# Exploring a minibinder for glycine cleavage system H protein

Target, the H protein of Desulfovibrio subterraneus: MSELTFPDDILYHPEHTWVRIADDNTAVVGITDFAQEQLGEVAFVDLPSAGAAFGAGDEFGTVESIKAVSSLHMPITGTVTEVNEALGSDPSHVNTSPYGEGWMLRISIAPDADRTQLLNGPAYAAQLK

Starting binder, a helical design of 74 residues: DDEWDRLERAANRYMEKFRRALREKKDPEEAKADLKKLLALFVKLMSRAKDGRRRKRYRARFRELIREYREIIA

This is the structural model for those sequences.
């Protein structure tokens, strides 16, 4: 089996996005190590504009690799404040650093945003069967 | 001397290698390896592009090659 990494300091959506939520109700979103491995070499990431709002589970963009195209699903309801423009020039950050330089969105969320669909690392890893 | 011209010539060579590997040799693993080299070259070309028109053109060309690969191996 491949060894995949699922950090303990973030939460995971069943559709293979992650979210790191800060105390000031900002958050960062990207795809998981599992998702980047399944996609292979990422060539394009199509992201929304700042100001766009999405509900949990909504498609916010797409990722295209050499072998596949996949929808990107918002892990928590929020409004986009920033997108990672570096991915327009070098999308390989998604493969090499999915939880770091491969980040996709910064968003603002409500303090009481619904988190009931989000999984911790062990729960997310268990579902990948 | 012109780094753009060098990168563009290398990309053209790998595009030809890719199409031969995919269509003539019917070797999808060699074709994939060529496409990975093209991805690295296109990242460099886009970082050196002088305007958005060049960036759009090379993104479109590379997207077309990837689509061709996927259609043939499907």
């Amino acid at each position: 089996m491949s060894e995949l990494t699922f950090p303990d300091d973030i939460l995971y959506h069943p559709e293979h996005t992650w979210v790191r939520i800060a105390d000031d109700n900002t958050a960062v979103v990207g795809i998981t190590d599992f998702a980047q491995e399944q996609l292979g070499e990422v060539a394009f990431v199509d992201l929304p504009s700042a100001g766009a709002a999405f509900g949990a589970g909504d498609e916010f963009g797409t990722v295209e690799s050499i072998k596949a195209v996949s929808s990107l699903h918002m892990p928590i309801t929020g409004t986009v404040t920033e997108v990672n423009e570096a991915l327009g020039s070098d999308p390989s950050h998604v493969n090499t650093s999915p939880y770091g330089e491969g980040w996709m969105l910064r968003i603002s969320i409500a303090p009481d945003a619904d988190r009931t669909q989000l999984l911790n690392g062990p729960a997310y890893a268990a579902q990948l069967k | 001397d012109d780094e753009w011209d060098r990168l563009e010539r290398a990309a053209n060579r790998y595009m030809e290698k890719f199409r031969r590997a995919l269509r003539e040799k019917k070797d999808p693993e060699e074709a994939k390896a060529d496409l990975k080299k093209l991805l690295a070259l296109f990242v460099k070309l886009m970082s050196r592009a002088k305007d958005g028109r060049r960036r759009k053109r090379y993104r479109a060309r590379f997207r077309e090659l990837i689509r061709e690969y996927r259609e043939i191996i499907a």

The site on the target includes two neighboring stretches, Glu41 to Phe44 and Glu64 to Val69, along with a mostly helical patch from Gly88 to Pro91. It mixes charged side chains with hydrophobic ones, such as Phe44 and Ile66. The starting binder faces it with helices 2 and 3.

All structures and binding outcomes here come from computer predictions, not measurements. Each mutant is made from the best design so far and compared with it, and every change is in the binder.

## 1. K36F and R63Y

Q: Lys36 forms a salt bridge with target Glu41, while Arg63 bridges to target Asp46 and Glu64 and rests on Phe44. What happens when both become aromatic?

A: Predicted binding is much weaker, and the mutant has no reliable docked position. Removing two positive charges that face acidic residues is a likely cause.

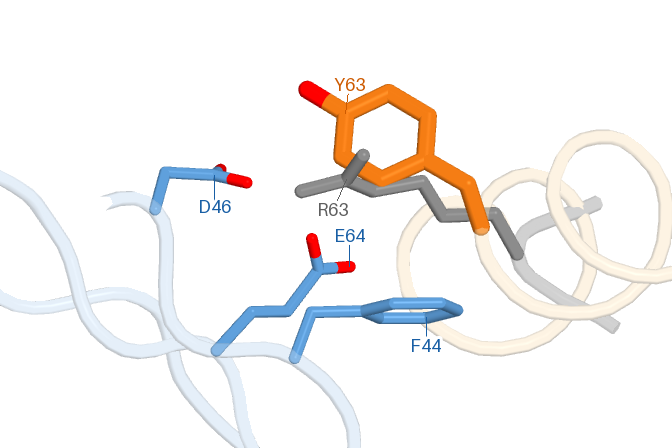
R63Y overlaid on the earlier pose near target Phe44, Asp46 and Glu64, with the old side chain gray, the new one orange and target residues blue. These views use one predicted model apiece and draw its polar contacts as dashes; the description keeps to bonds found in a majority of the models.

## 2. R20A, V43H and R59K

Q: Arg20 has no steady target contact, Val43 touches target Asp90, and Arg59 meets target Phe44 and the Gly88 backbone. How does this trio fare?

A: It is expected to reduce affinity. The binder's placement is too uncertain to explain why, and the starting design stays.

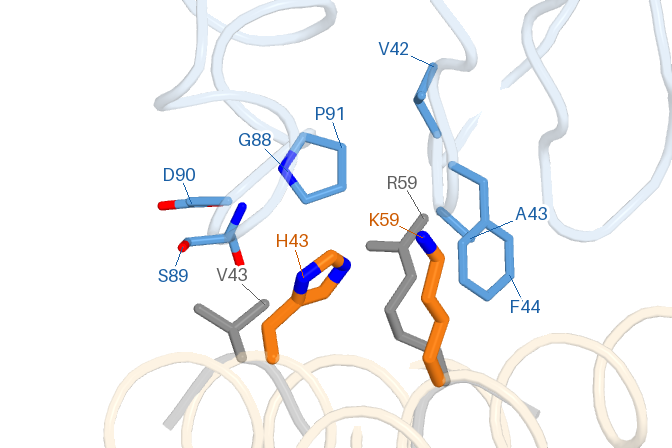
V43H and R59K overlaid on the earlier pose, near target Ala43, Phe44, Gly88 and Asp90.

## 3. V43H, F62L and L65A

Q: Val43 lies against target Asp90 and Phe62 against target Phe44, while Leu65 makes no lasting contact. What does this combination do?

A: Predicted binding is stronger, and all three changes carry forward. His43 hydrogen-bonds to the backbone of target Ala43 and touches Pro91, while Leu62 still meets Phe44. Binder Ile66 and Arg70 also gain contacts. A smaller residue at 62 may let the helices settle closer, though no change is tested alone.

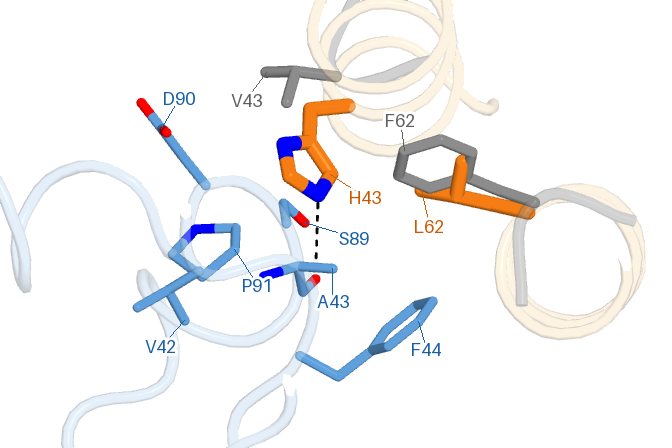
V43H and F62L beside target Ala43, Phe44, Asp90 and Pro91.

## 4. K32E and R59K

Q: Lys32 has no steady partner, and Arg59 now touches target Phe44 and pairs with Asp46. What follows from reversing one charge and keeping the other?

A: The pair is expected to enhance affinity, and both changes stay. Glu32 touches target Ile66 and forms a salt bridge with Lys67, a plausible source of the gain. Lys59 keeps the arginine's contacts. The best design so far now contains V43H and R59K, so mutant 2's setback probably reflects R20A or the surrounding sequence.

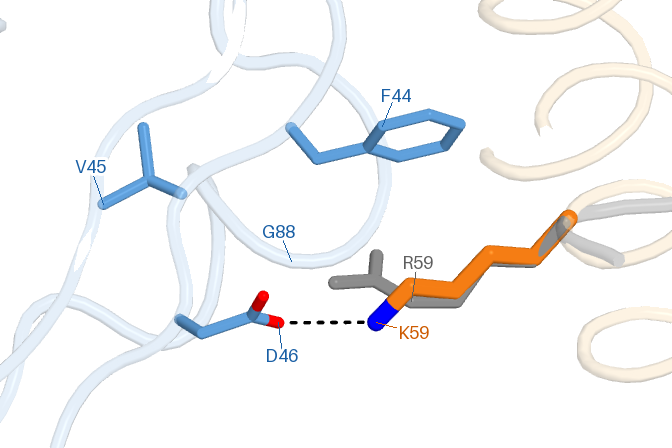
R59K near target Phe44 and Asp46.

## 5. E32I, H43D and S47M

Q: Glu32 pairs with target Lys67, His43 bonds to the target's Ala43 backbone, and Ser47 grazes target Ser89 and Asp90. How does replacing them turn out?

A: Predicted binding is far weaker, with no dependable pose. Isoleucine cannot form a salt bridge, and an aspartate at 43 may be repelled by target Asp90.

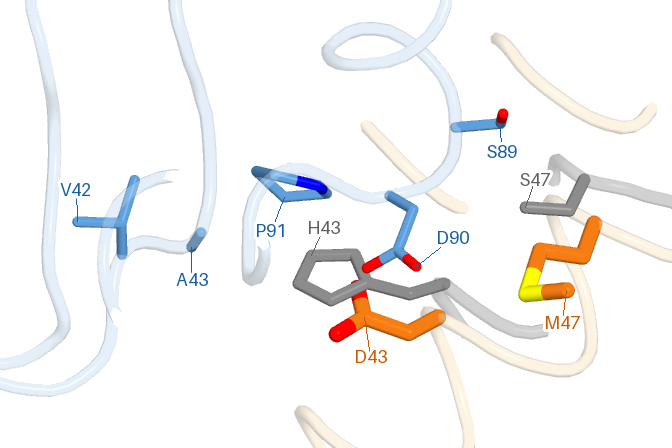
H43D and S47M with target Ala43, Ser89, Asp90 and Pro91.

## 6. I66L, Y69F and I72Y

Q: Binder Ile66 contacts target Phe44 and Ile66, Tyr69 brushes target Ile66, and Ile72 has no regular contact. What do these helix 3 changes bring?

A: They are expected to reduce affinity. Leu66 adds target Glu64 and Phe69 sits more firmly on target Ile66, but binder Met46 loses target Ser89. Gains at one end may cost fit at the other.

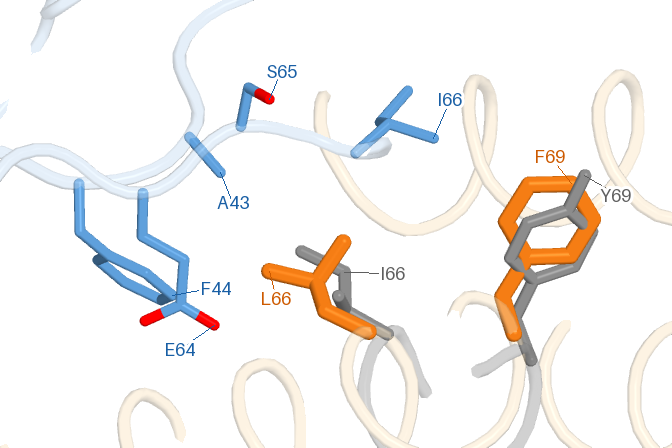
I66L and Y69F near target Phe44, Glu64 and Ile66.

## 7. E32L and L39A

Q: Glu32 meets target Ile66 and Lys67, and Leu39 lies on target Ala43 and Ile66. What about leucine at 32 and alanine at 39?

A: Much weaker binding is predicted. Leu32 only skims target Ile66, the salt bridge is gone, and Ala39 makes no steady contact. Shortening Leu39 probably leaves a gap in the hydrophobic packing.

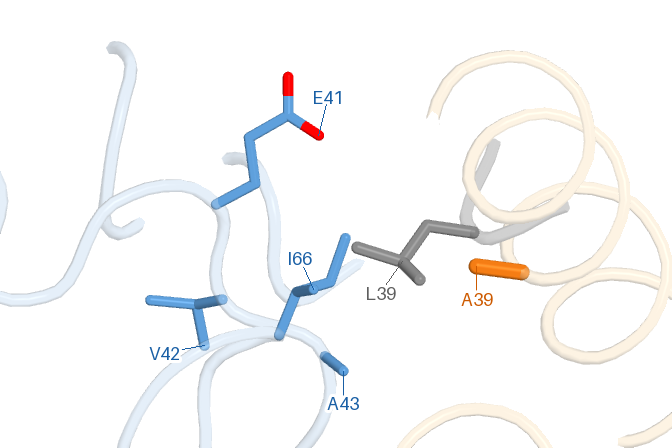
L39A facing target Glu41, Ala43 and Ile66.

## 8. W4I and M46L

Q: Trp4, in helix 1, has no consistent target contact, while Met46 rests on target Ser89. What is the effect of two aliphatic replacements?

A: Predicted binding is stronger, making this the best design so far. Leu46 still touches target Ser89 and adds a hydrogen bond to it through its own backbone. That may outweigh losses elsewhere, including binder Lys59's bridge to target Asp46. Ile4 makes no steady contact but could help indirectly.

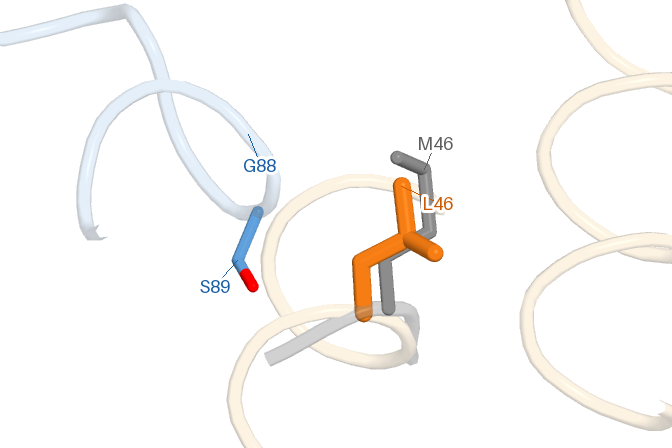
M46L beside target Gly88 and Ser89.

## 9. R55N and R63L

Q: Arg55 hydrogen-bonds to target Ser89, and Arg63 lies on target Phe44 while pairing with Glu64. What happens without these arginines?

A: Affinity is expected to fall sharply. Asn55 no longer holds target Ser89, and binder Leu46 loses its bond there too. Leu63 touches target Phe44 and Glu64 but offers no charge, suggesting that packing alone cannot replace these polar links.

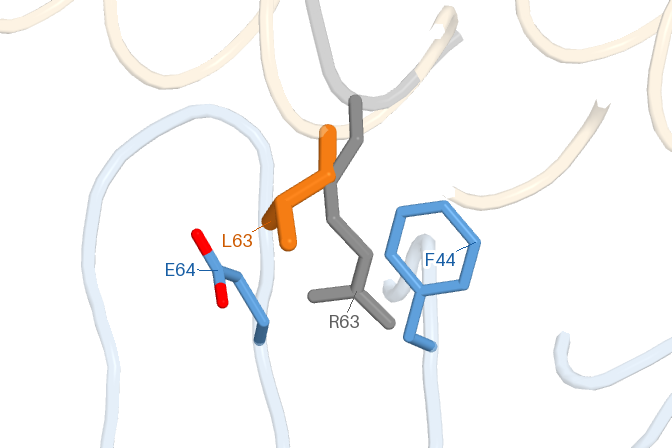
R63L next to target Phe44 and Glu64.

## 10. H43M, I66L and R70Q

Q: His43 bonds to the target's Ala43 backbone, and binder Ile66 lightly touches the site. Arg70 pairs with target Glu64 and bonds to the backbone of Ser65, Ile66 and Ala68. How do the replacements compare?

A: Predicted binding is weaker. Leu66 packs more closely, but Met43 lacks the hydrogen bond, and Gln70 loses the salt bridge and the bond to target Ala68. Those polar losses probably dominate.

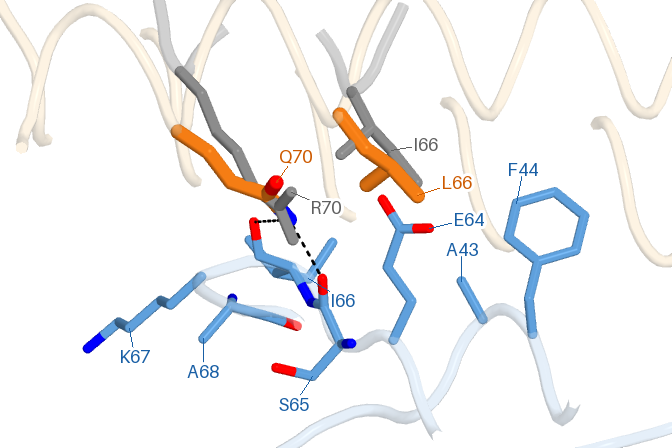
R70Q and I66L near target Phe44 and Glu64 through Ala68.

## 11. L39N, H43S and K59W

Q: Leu39 covers target Glu41, Ala43 and Ile66, His43 spans target Ala43, Asp90 and Pro91, and Lys59 touches target Phe44. What do two small polar residues and a tryptophan do?

A: They are expected to reduce affinity greatly, and no convincing pose emerges. Asparagine probably suits the hydrophobic surface poorly, and serine may be too short to stand in for histidine.

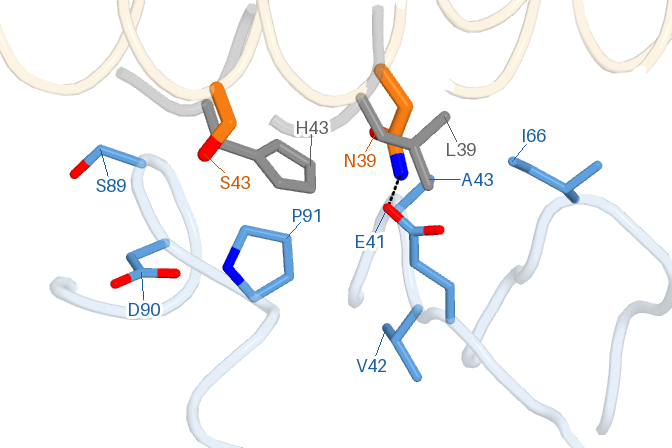
L39N and H43S with target Glu41, Ala43, Ile66 and Asp90.

## 12. S47K, L62W and I66T

Q: Ser47 just reaches target Ser89 and Asp90, Leu62 sits on target Phe44, and binder Ile66 brushes Phe44 and its neighbors. How does this set perform?

A: Predicted binding is much weaker. Lys47 meets target Ser89 and Trp62 spreads across target Ala43, Phe44 and Ile66, but Thr66 loses contact. Binder Lys36, Leu39 and His43 each lose a partner, so the added bulk may push helix 2 aside.

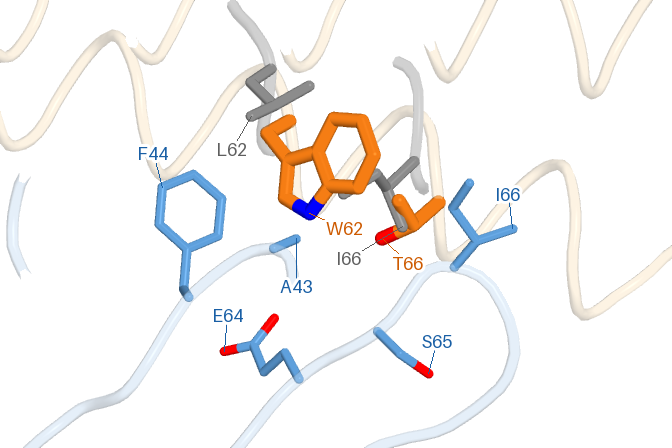
L62W and I66T near target Ala43, Phe44 and Ile66.

## 13. S47I and L62I

Q: Ser47 skims target Ser89 and Asp90, and Leu62 contacts target Phe44. What if both become isoleucine?

A: A large drop in affinity is expected. Ile47 presses on target Ser89 and Asp90, while binder His43 loses Asp90 and Ile62 keeps Phe44. A hydrophobic group beside the aspartate may be costly, but the contacts hardly explain a loss this big.

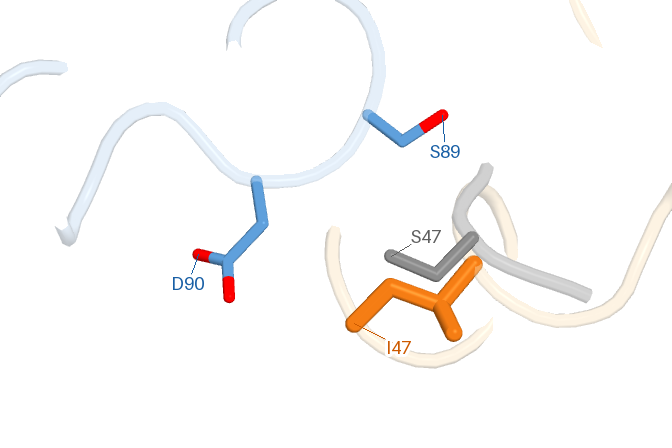
S47I beside target Ser89 and Asp90.

## 14. S47G and I66L

Q: Ser47 and binder Ile66 touch the target only lightly, near Ser89 and Phe44 respectively. How do glycine and leucine do there?

A: Predicted binding is weaker. Leu66 packs more firmly, but binder His43, Arg55 and Arg70 each lose an interaction. Glycine may loosen helix 2, or leucine may shift the fit.

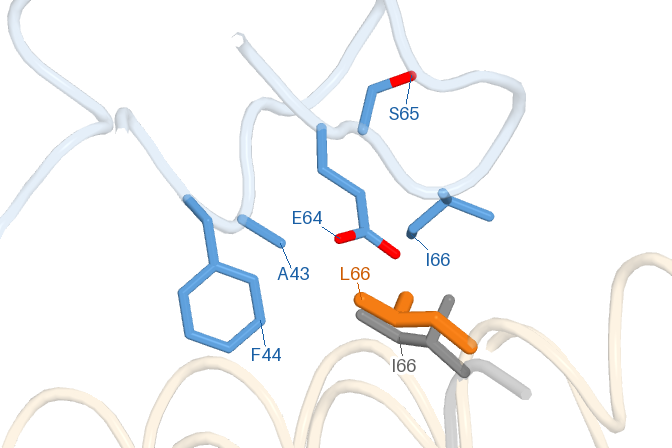
I66L among target Phe44, Glu64 and Ile66.

## 15. I66L and Y69F

Q: Binder Ile66 grazes the site's two neighboring stretches, and Tyr69 rests on target Ile66. What does this pair do without I72Y?

A: It is expected to reduce affinity. Both new residues contact the target, but binder Arg70 loses its bonds to the backbone of target Ile66 and Ala68. All four mutants with I66L have fallen short, which casts suspicion on that change, although it never appears alone.

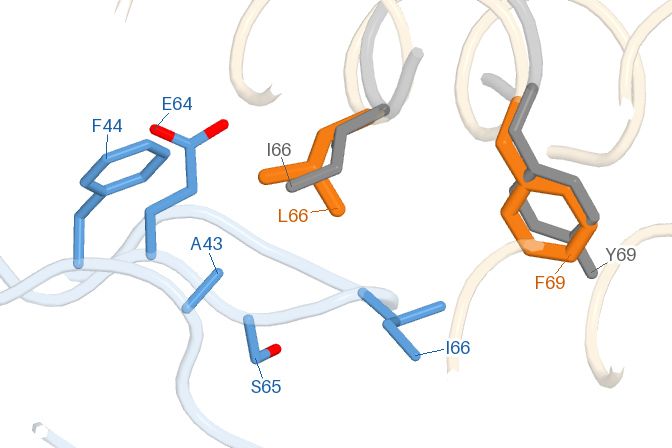
I66L and Y69F facing target Ala43, Phe44, Glu64 and Ile66.

## 16. K59M, L62I and I66V

Q: Lys59 and Leu62 lie against target Phe44, and binder Ile66 brushes it. What comes of these three hydrophobic replacements?

A: The prediction is for far weaker binding. Met59 keeps target Phe44, but Ile62 only grazes it and Val66 misses it. Binder Arg63 also loses its bridge to target Glu64. Both mutants with L62I fare badly, hinting that branching next to the backbone is unsuitable there.

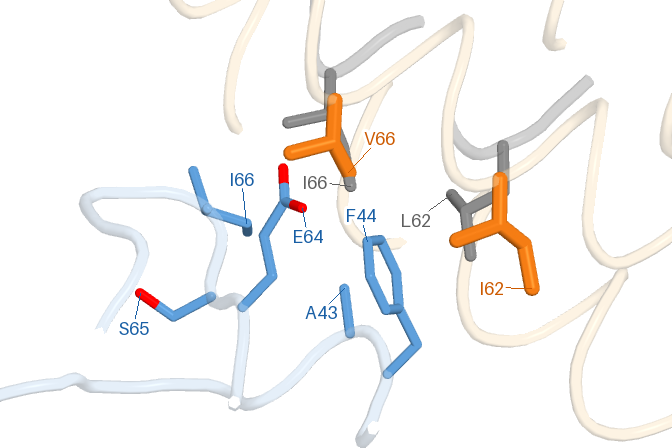
I66V and L62I near target Ala43, Phe44 and Ile66.

## 17. N12D and L39I

Q: Asn12 has no steady target contact, while Leu39 touches target Glu41, Ala43 and Ile66. How do these conservative changes fare?

A: Predicted binding is essentially unchanged, so neither is kept. Ile39 retains all three contacts, probably because it offers similar hydrophobic bulk. Binder His43 gains a hydrogen bond to target Asp90, without evident benefit.

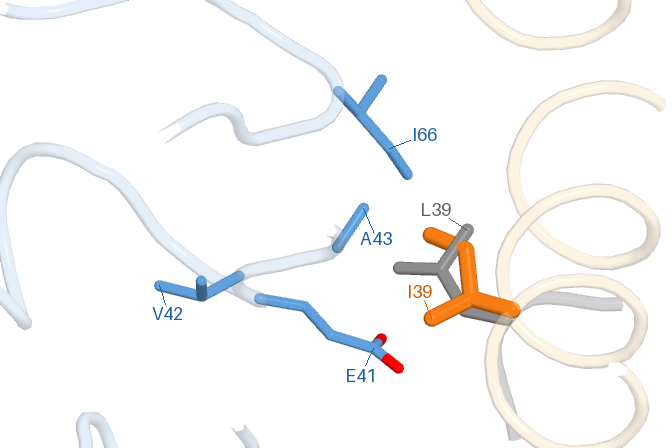
L39I against target Glu41, Ala43 and Ile66.

## What this target wants

The best design overall is mutant 8, carrying W4I, K32E, V43H, M46L, R59K, F62L and L65A. Its modelled interface is confident, and its predicted binding is much stronger than the starting binder's.

Final sequence: DDEIDRLERAANRYMEKFRRALREKKDPEEAEADLKKLLALFHKLLSRAKDGRRRKRYKARLREAIREYREIIA

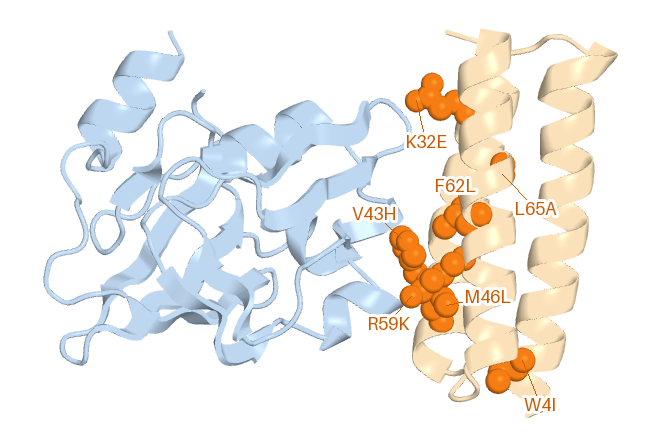
The final complex, with the target pale blue, the binder pale orange and side chains that differ from the start as orange spheres.

The predictions favor a hydrophobic center ringed by polar links, though the changes were always tested in groups. Binder Leu35, Leu39 and Tyr69 cover target Ile66, with leucine or isoleucine suiting position 39. Binder Leu62 and the long side chains of Lys59 and Arg63 cover target Phe44.

Around that center, the models favor binder Arg63 and Arg70 opposite target Glu64, with Arg70 also bonding to the backbone nearby. They favor His43 for its bond to the target's Ala43 backbone, and Leu46 and Arg55 at target Ser89. Glu32 arrived with a predicted gain, but its bridge to target Lys67 is not a steady feature of the final model.

The predictions argue against removing those arginines or His43, making position 39 small or polar, and putting isoleucine or tryptophan at 62. They also favor leaving binder Ser47 and Ile66 alone, since firmer packing at those positions repeatedly comes with lost contacts elsewhere.